# Antibody substitutions against ribosomal protein uL30

The target is large ribosomal subunit protein uL30 from Alphaproteobacteria: MAGKKKETAGTIKVKQIGSPIRRDGIQRLYLKSLGLGKINRVRELQDTPAVRGLITRLQHMVTVVE

The starting antibody Fv is: VH: QVQLVQSGAEVKKPGSSVKVSCKASGYDFLISVIHWVRQAPGQGLEWIGVIYVVIDYIAYNQKFKGRATITADKSTSTAYMELSSLRSEDTAVYYCARFNWIVVEDPKDGQVWGQGTLVTVSS VL: QIQLTQSPSSLSASVGDRVTITCSASSSVSYVYWYQQKPGKAPKAWIYKTSNLYSGVPSRFSGSGSGTDYTLTISSLQPEDFATYYCQQYSYSPLTFGGGTKVEIK

Folding the sequences together gives this model.
Amino acid sequence: MAGKKKETAGTIKVKQIGSPIRRDGIQRLYLKSLGLGKINRVRELQDTPAVRGLITRLQHMVTVVE
Amino acid sequence: QVQLVQSGAEVKKPGSSVKVSCKASGYDFLISVIHWVRQAPGQGLEWIGVIYVVIDYIAYNQKFKGRATITADKSTSTAYMELSSLRSEDTAVYYCARFNWIVVEDPKDGQVWGQGTLVTVSS
Amino acid sequence: QIQLTQSPSSLSASVGDRVTITCSASSSVSYVYWYQQKPGKAPKAWIYKTSNLYSGVPSRFSGSGSGTDYTLTISSLQPEDFATYYCQQYSYSPLTFGGGTKVEIK
């Protein structure tokens, strides 16, 4: 039975699912700070409140994946 | 060329405060993660805290809670660490360092350390 | 918080020797970083994510480990490897360093 997401020791995976349109600068900076910038890119990130805050600010362009 | 240049050495009396600056050049300061670390003479490395500049998120080692204040000035690309109520055991070299550990598997820019700032606390 | 215990605290070895430094965490972490520091200088990033060498780090260095037990190995010690080596974790806040291992060349 597929269970809950496995606990990773302090990491969280994200995928970019949207593109920043030319409205600037802050959302592009947030993506850049997460090592993103291209649709479908996946990154394993350190799971800190700061990183979670960045993911929340990008909820239309970035999703958590397994 | 990515560089972190710190302010010069300081001699302080017990009970006073010190504010160390860390000026960044050669990269985008706004996405920086700046850590502060100190090293007492002949001792190991001790983490003071961190600022995620992009969202102004700041976290401290609980040992320094209430005494340390970390800030950044985005217009001058400069981070600061202020330590108050100084004691003789605060004598150390204070480093700023840019770590980008947000991405676990592929650190974007590597790590850059400032040259260190010697703070001497003596009566 | 996670305590990192390095062993040995210091060692002396001859040029050409294999040197192994250990870093033991008080509870499981995902990975460690390693730093080299020479007297009077800032630490230099040496190994990231347990086993990956930063650019410019000689291939005689390697890192390994998982869970609570990590190692840094120098396969053939060179005179320029005289330094203190620190492990570090940030899998959990607060960020912590090991106590360091001073490597001296005979």

Heavy CDR-H1 and CDR-H2 cover target helices bearing Leu29, Tyr30, Ala50 and Leu54. CDR-H3 follows the target strand around Glu44 and Gln46, while the light chain reaches the target loop at Ala9.

Antibody residues are marked heavy or light, and all others are the target's. Numbering is sequential along each chain. Structures and binding changes alike are computational predictions, unconfirmed by measurement.

## Heavy Leu30Arg

What does arginine do here in CDR-H1?

The mutant ranks better and becomes the baseline, the design to beat. Both side chains rest against target Leu29, so the contacts leave the gain unexplained.

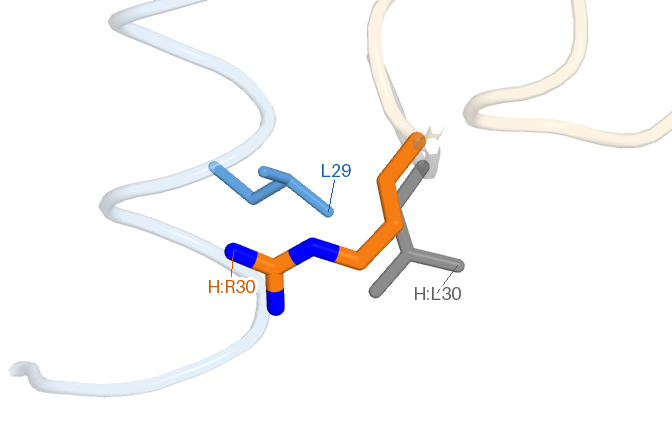
Heavy Leu30Arg beside Leu29, with the old side chain gray, the new orange and the target blue. Here and below, any dashes link polar atoms that lie close in one sampled model; the text goes by what most predictions agree on, which may be fewer bonds.

## Light Ser30Thr

Does an extra methyl group in CDR-L1 matter?

The ranking is about the same, and the baseline stays. Serine hydrogen-bonds to the Ala9 backbone, whereas threonine only grazes Ala9 and Gly10, suggesting that this bond is dispensable.

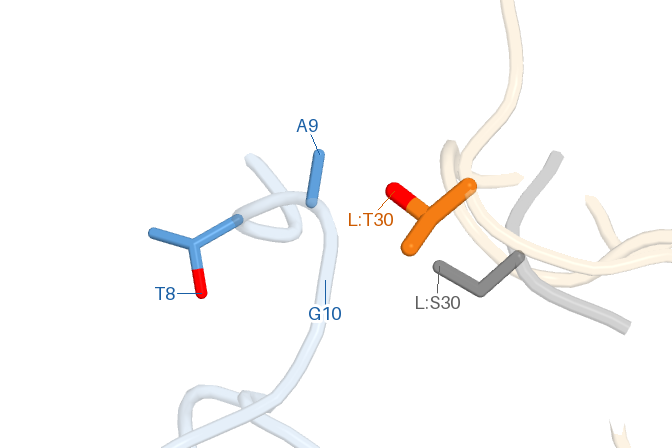
Light Ser30Thr with target Thr8, Ala9 and Gly10.

## Heavy Ile31Asn, light Ser30Glu and light Tyr92Phe

How do these substitutions across both chains fare?

They score far below the baseline. Heavy Asn31 trades packing against Leu29, Lys32 and Ser33 for a hydrogen bond to Ser33. Light Glu30 bonds to Thr11 but approaches the similarly charged Glu44, while light Phe92 keeps Ala9 and adds Glu7. Heavy Asp28 loses its salt bridge to Lys32, and light Tyr90 its bond to Gln46. Lost contacts and repulsion may both contribute.

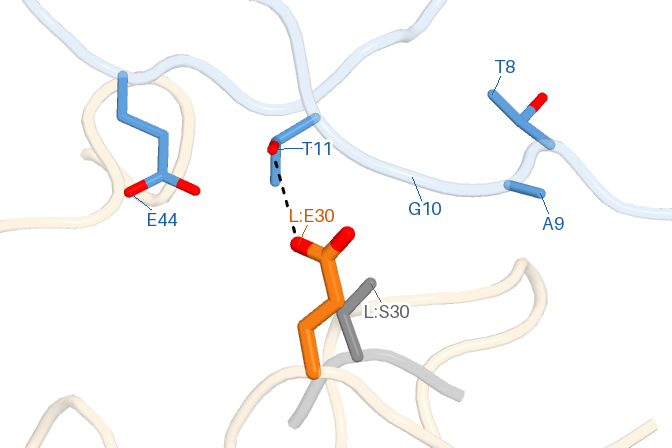
Light Ser30Glu with target Gly10, Thr11 and Glu44.

## Heavy Val103Ile, heavy Glu105Asp and light Tyr31Asp

What if conservative CDR-H3 changes accompany a light-chain aspartate?

The calculation disfavors them. Heavy Ile103 settles against Leu34 and Gly35, but heavy Ile102 loses Leu34. Heavy Asp105 retains the bond to the Glu44 backbone, and heavy Asp106 gains a salt bridge to Arg43. Light Asp31 gives up faint contact with Thr11 and Glu44. No single cause emerges from these exchanges.

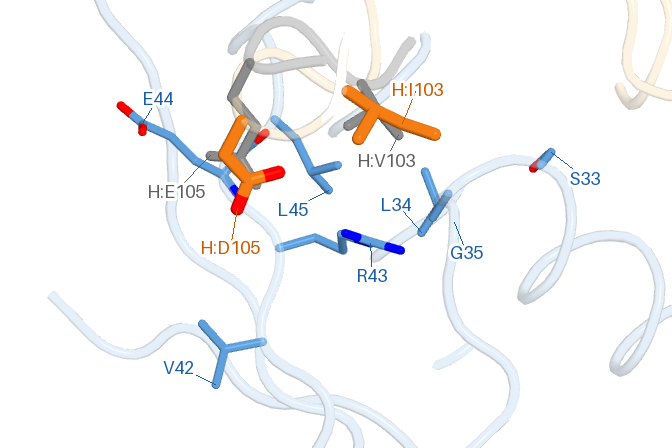
Heavy Val103Ile and Glu105Asp with target Leu34, Gly35, Arg43 and Glu44.

## Heavy Ile55Pro

What does proline do in CDR-H2?

It is predicted to diminish binding sharply. Isoleucine spans Tyr30, Ala50, Leu54 and Arg57, while proline reaches only Ala50 and Leu54. Heavy Val54 also loses Leu54, and heavy Asp28 its salt bridge. The compact ring probably underfills this largely nonpolar patch and may distort the loop.

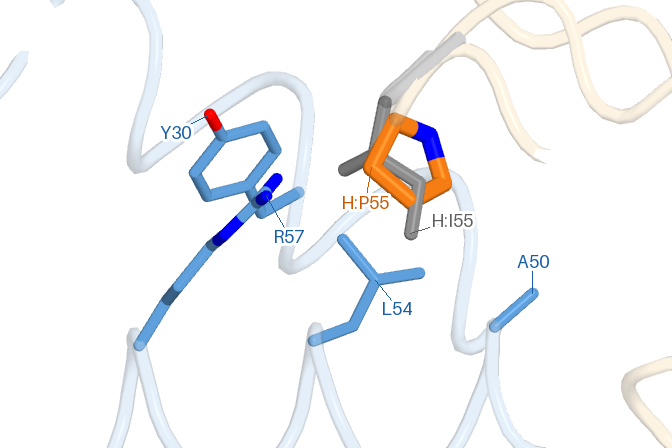
Heavy Ile55Pro with target Tyr30, Ala50, Leu54 and Arg57.

## Light Ser30His

How does histidine compare with serine?

It scores about level and is not kept. Histidine lies against Ala9 and Gly10 and shifts the backbone hydrogen bond from Ala9 to Gly10. Light Tyr90 loses its bond to Gln46, possibly offsetting the added packing.

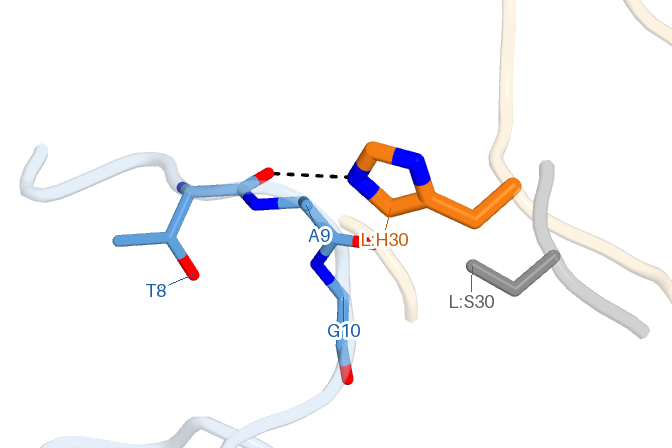
Light Ser30His with target Thr8, Ala9 and Gly10.

## Heavy Tyr57Leu

What happens when leucine replaces this CDR-H2 ring?

The mutant ranks worse. Tyrosine covers Pro49 and Ala50, but leucine meets only Ala50. Aromatic faces often pack well against proline, which may explain the preference.

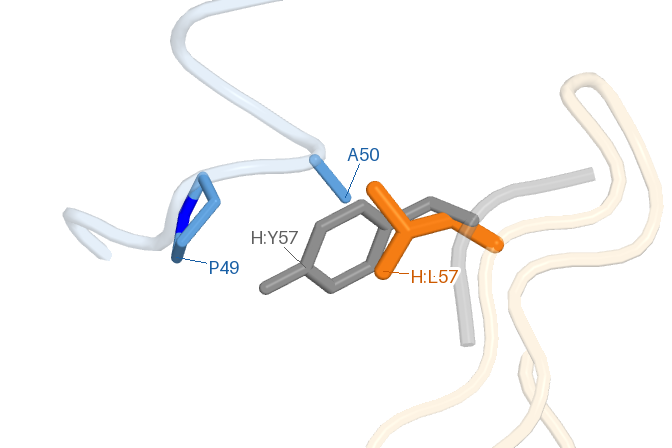
Heavy Tyr57Leu with target Pro49 and Ala50.

## Heavy Asp28Gly, heavy Tyr52Asn and light Tyr92Phe

What comes of trimming these side chains?

The mutant is strongly disfavored. In the baseline, heavy Asp28 pairs with Lys32, heavy Tyr52 bonds to Thr48 and covers Ala50, and light Tyr92 meets Ala9. The mutant cannot be placed reliably on the target, so its contacts are unknown.

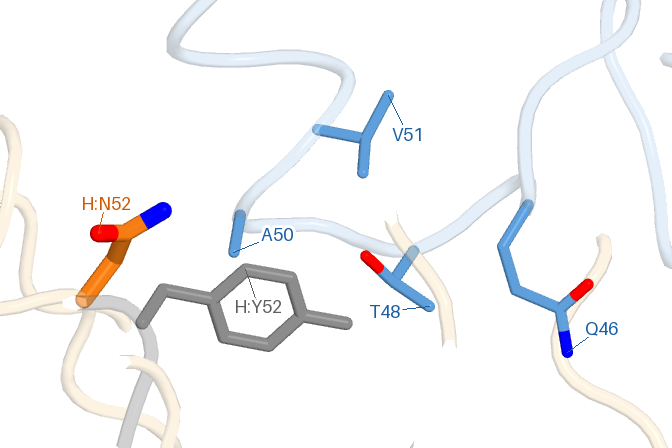
Heavy Tyr52Asn with target Thr48 and Ala50.

## Heavy Val103Trp, heavy Glu105Tyr and light Ser91Gln

How do larger side chains fare in the CDR3 loops?

They score below the baseline. Heavy Trp103 leans on Leu34 and light Gln91 bonds to the Thr8 backbone, where earlier contacts were faint. However, heavy Tyr105 lets go of Glu44, heavy Ile102 loses Val51, and Gln46 loses packing from heavy Val104 and its bond to light Tyr90. The bulk may unsettle the fit along the strand.

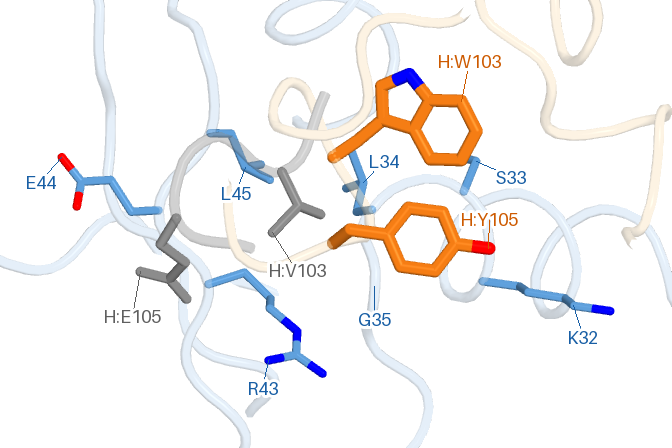
Heavy Val103Trp and Glu105Tyr with target Leu34 and Glu44.

## Heavy Trp101Ser, Val104Asp and Glu105Asp

How does a more polar CDR-H3 fare?

It is predicted to boost binding and becomes the baseline. Where tryptophan only brushed Gln46, heavy Ser101 takes over backbone pairing from heavy Ile102. Heavy Val103 likewise takes over pairing with Glu44 from heavy position 104.

Heavy Asp104 lies against Arg43 and bonds to the Glu44 backbone, and heavy Asp105 forms a salt bridge with Arg43, replacing a glutamate near the acidic Glu44. The shifted pairing and better charge match plausibly help, though no substitution is isolated.

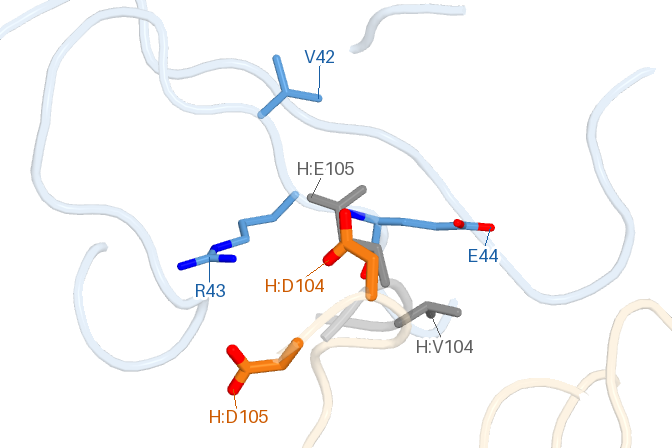
Heavy Val104Asp and Glu105Asp with target Arg43 and Glu44, the old binder overlaid on the new pose.

## Heavy Tyr57Arg, light Ser91Asp and light Tyr92Phe

What follows from adding charges and removing a hydroxyl?

The mutant ranks far worse and adopts a different pose. Heavy Arg57 leaves Pro49 and Ala50 to bond with the backbone of Lys32 and Ser33. Neither light-chain replacement holds the Ala9 loop. The new bonds apparently cannot compensate for the old arrangement.

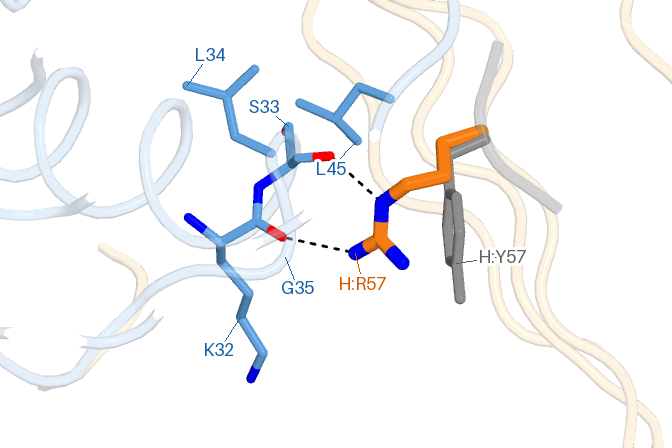
Heavy Tyr57Arg with target Lys32 and Ser33, the old binder overlaid on the new pose.

## Heavy Tyr52Met, light Ser91Leu and light Tyr92Asp

What if these tyrosines and a serine change together?

The result scores far below the baseline, and its modelled placement is uncertain. Methionine lacks the hydroxyl that heavy Tyr52 offers Thr48, a possible cost, but the light-chain changes near Ala9 could also be responsible.

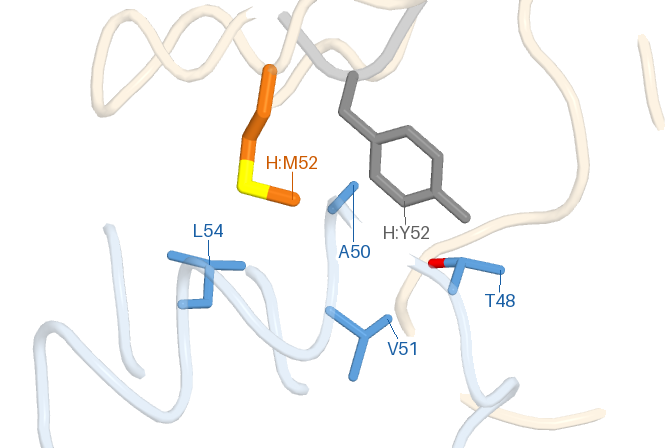
Heavy Tyr52Met with target Thr48 and Ala50.

## Heavy Ile55Ala, Ser101Gln and Asp104Val

How does restoring valine fare alongside alanine and glutamine?

The calculation disfavors the combination. Backbone pairing reverts to heavy Ile102 and heavy Val104, while heavy Gln101 only skims Gln46. Heavy Ala55 keeps Leu54 and bonds to Arg57 through its backbone, but loses Tyr30 and Ala50. Either the reversion or the reduced helix coverage could account for the decline.

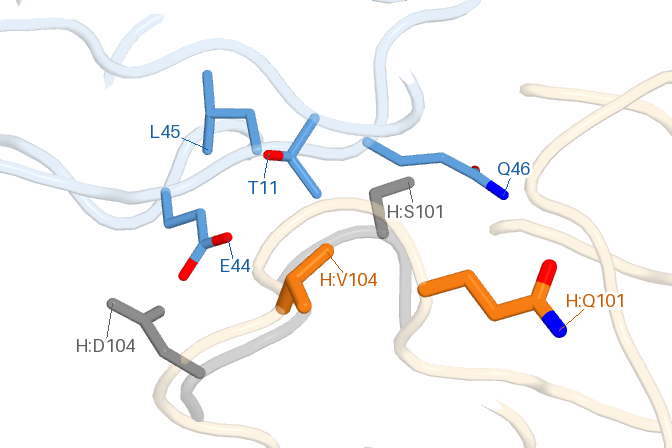
Heavy Asp104Val and Ser101Gln with target Glu44 and Gln46, the old binder overlaid on the new pose.

## Heavy Ile31Met, heavy Ile102Leu and light Tyr31Met

What do differently shaped hydrophobic side chains do?

They are predicted to diminish binding greatly, and no dependable pose emerges. In the baseline, heavy Ile31 fits against Leu29, Lys32 and Ser33, heavy Ile102 against Leu34, Gly35 and Leu45, and light Tyr31 hydrogen-bonds to Glu44. Hydrophobicity alone seems insufficient somewhere among these positions.

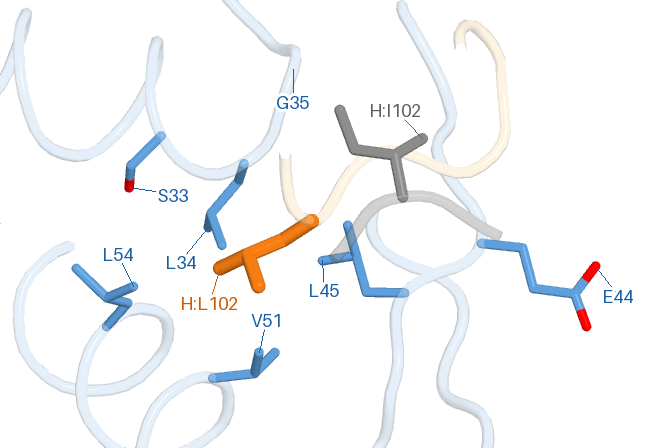
Heavy Ile102Leu with target Leu34, Gly35 and Leu45, the mutant overlaid on the earlier pose.

## Heavy Asp104Tyr

How does tyrosine compare with aspartate beside the strand?

It ranks worse. Tyrosine still touches Glu44 but loses the bond to its backbone and the contact with Arg43. A small acid probably suits the neighboring positive charge better.

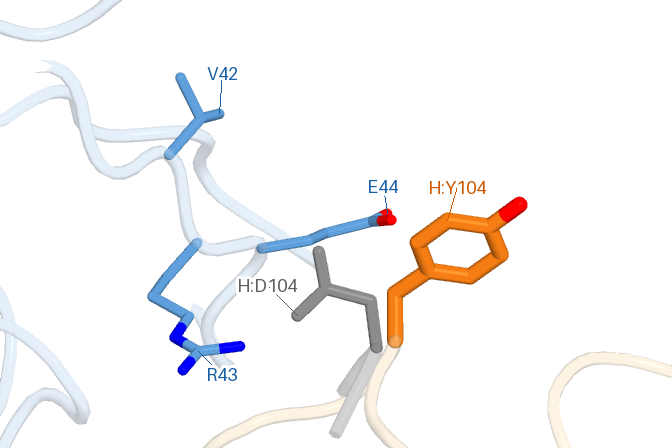
Heavy Asp104Tyr with target Val42, Arg43 and Glu44.

## Heavy Asp106Pro, heavy Lys108Glu and light Ser30Thr

What happens when threonine returns alongside CDR-H3 changes?

The calculation favors this mutant, making it the baseline. Light Thr30 bonds to the backbone of Thr8, Ala9 and Gly10, where serine reached only Ala9. Light Tyr92 moves from Ala9 to bond with the Glu7 backbone.

Neither heavy position holds a steady target contact before or after. Threonine alone makes little difference on the earlier baseline, so its surroundings or indirect effects of the heavy substitutions may matter.

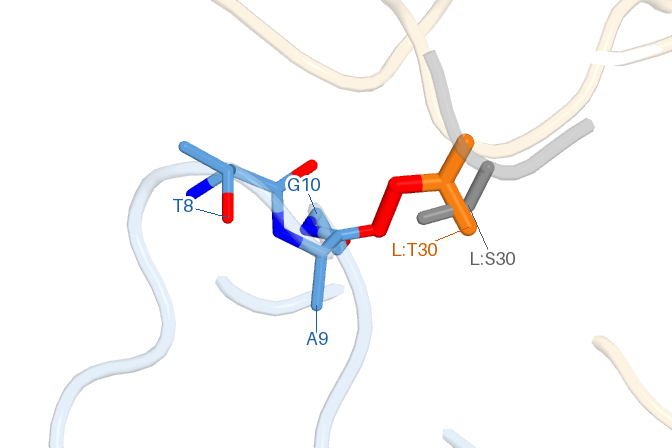
Light Ser30Thr with target Thr8, Ala9 and Gly10.

## The resulting design

The best design overall is: VH: QVQLVQSGAEVKKPGSSVKVSCKASGYDFRISVIHWVRQAPGQGLEWIGVIYVVIDYIAYNQKFKGRATITADKSTSTAYMELSSLRSEDTAVYYCARFNSIVDDPPEDGQVWGQGTLVTVSS VL: QIQLTQSPSSLSASVGDRVTITCSASSSVTYVYWYQQKPGKAPKAWIYKTSNLYSGVPSRFSGSGSGTDYTLTISSLQPEDFATYYCQQYSYSPLTFGGGTKVEIK

It ranks far better than the start, and its interface is predicted with confidence. It carries heavy Leu30Arg, Trp101Ser, Val104Asp, Glu105Asp, Asp106Pro and Lys108Glu, plus light Ser30Thr.

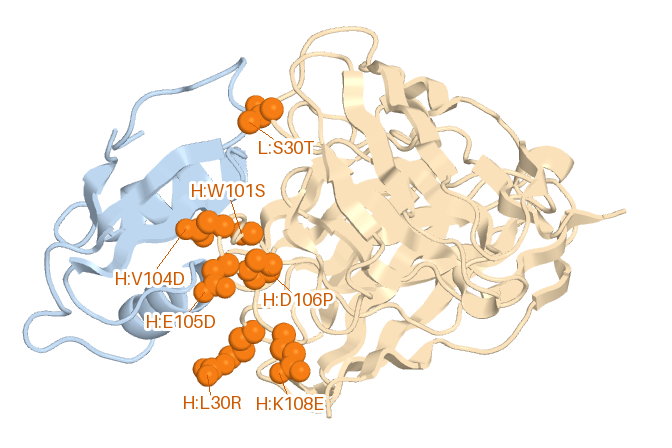
The final complex, with the target pale blue, the binder pale orange and changed side chains as orange spheres.

## What does this target want from a binder?

Over the helices, the predictions favor branched nonpolar side chains at heavy Ile31, Val54 and Ile55, flanked by the rings of heavy Tyr52 and Tyr57. Single substitutions support heavy Ile55 and Tyr57 most directly. Heavy Asp28 supplies an acid for target Lys32, and arginine outranks leucine at heavy position 30.

Along the strand, they favor backbone pairing through heavy Ser101 and Val103, nonpolar packing by heavy Ile102, and short acids at heavy positions 104 and 105 beside target Arg43. Light Tyr31 and light Lys49 offer target Glu44 a hydrogen bond and an opposite charge. Light Thr30 and light Tyr92 bond to the target loop's backbone.

They disfavor proline at heavy position 55, leucine at heavy position 57 and tyrosine at heavy position 104. Combined substitutions also suggest avoiding extra bulk in CDR-H3, the loss of heavy Tyr52, and an acid at light position 30 near target Glu44.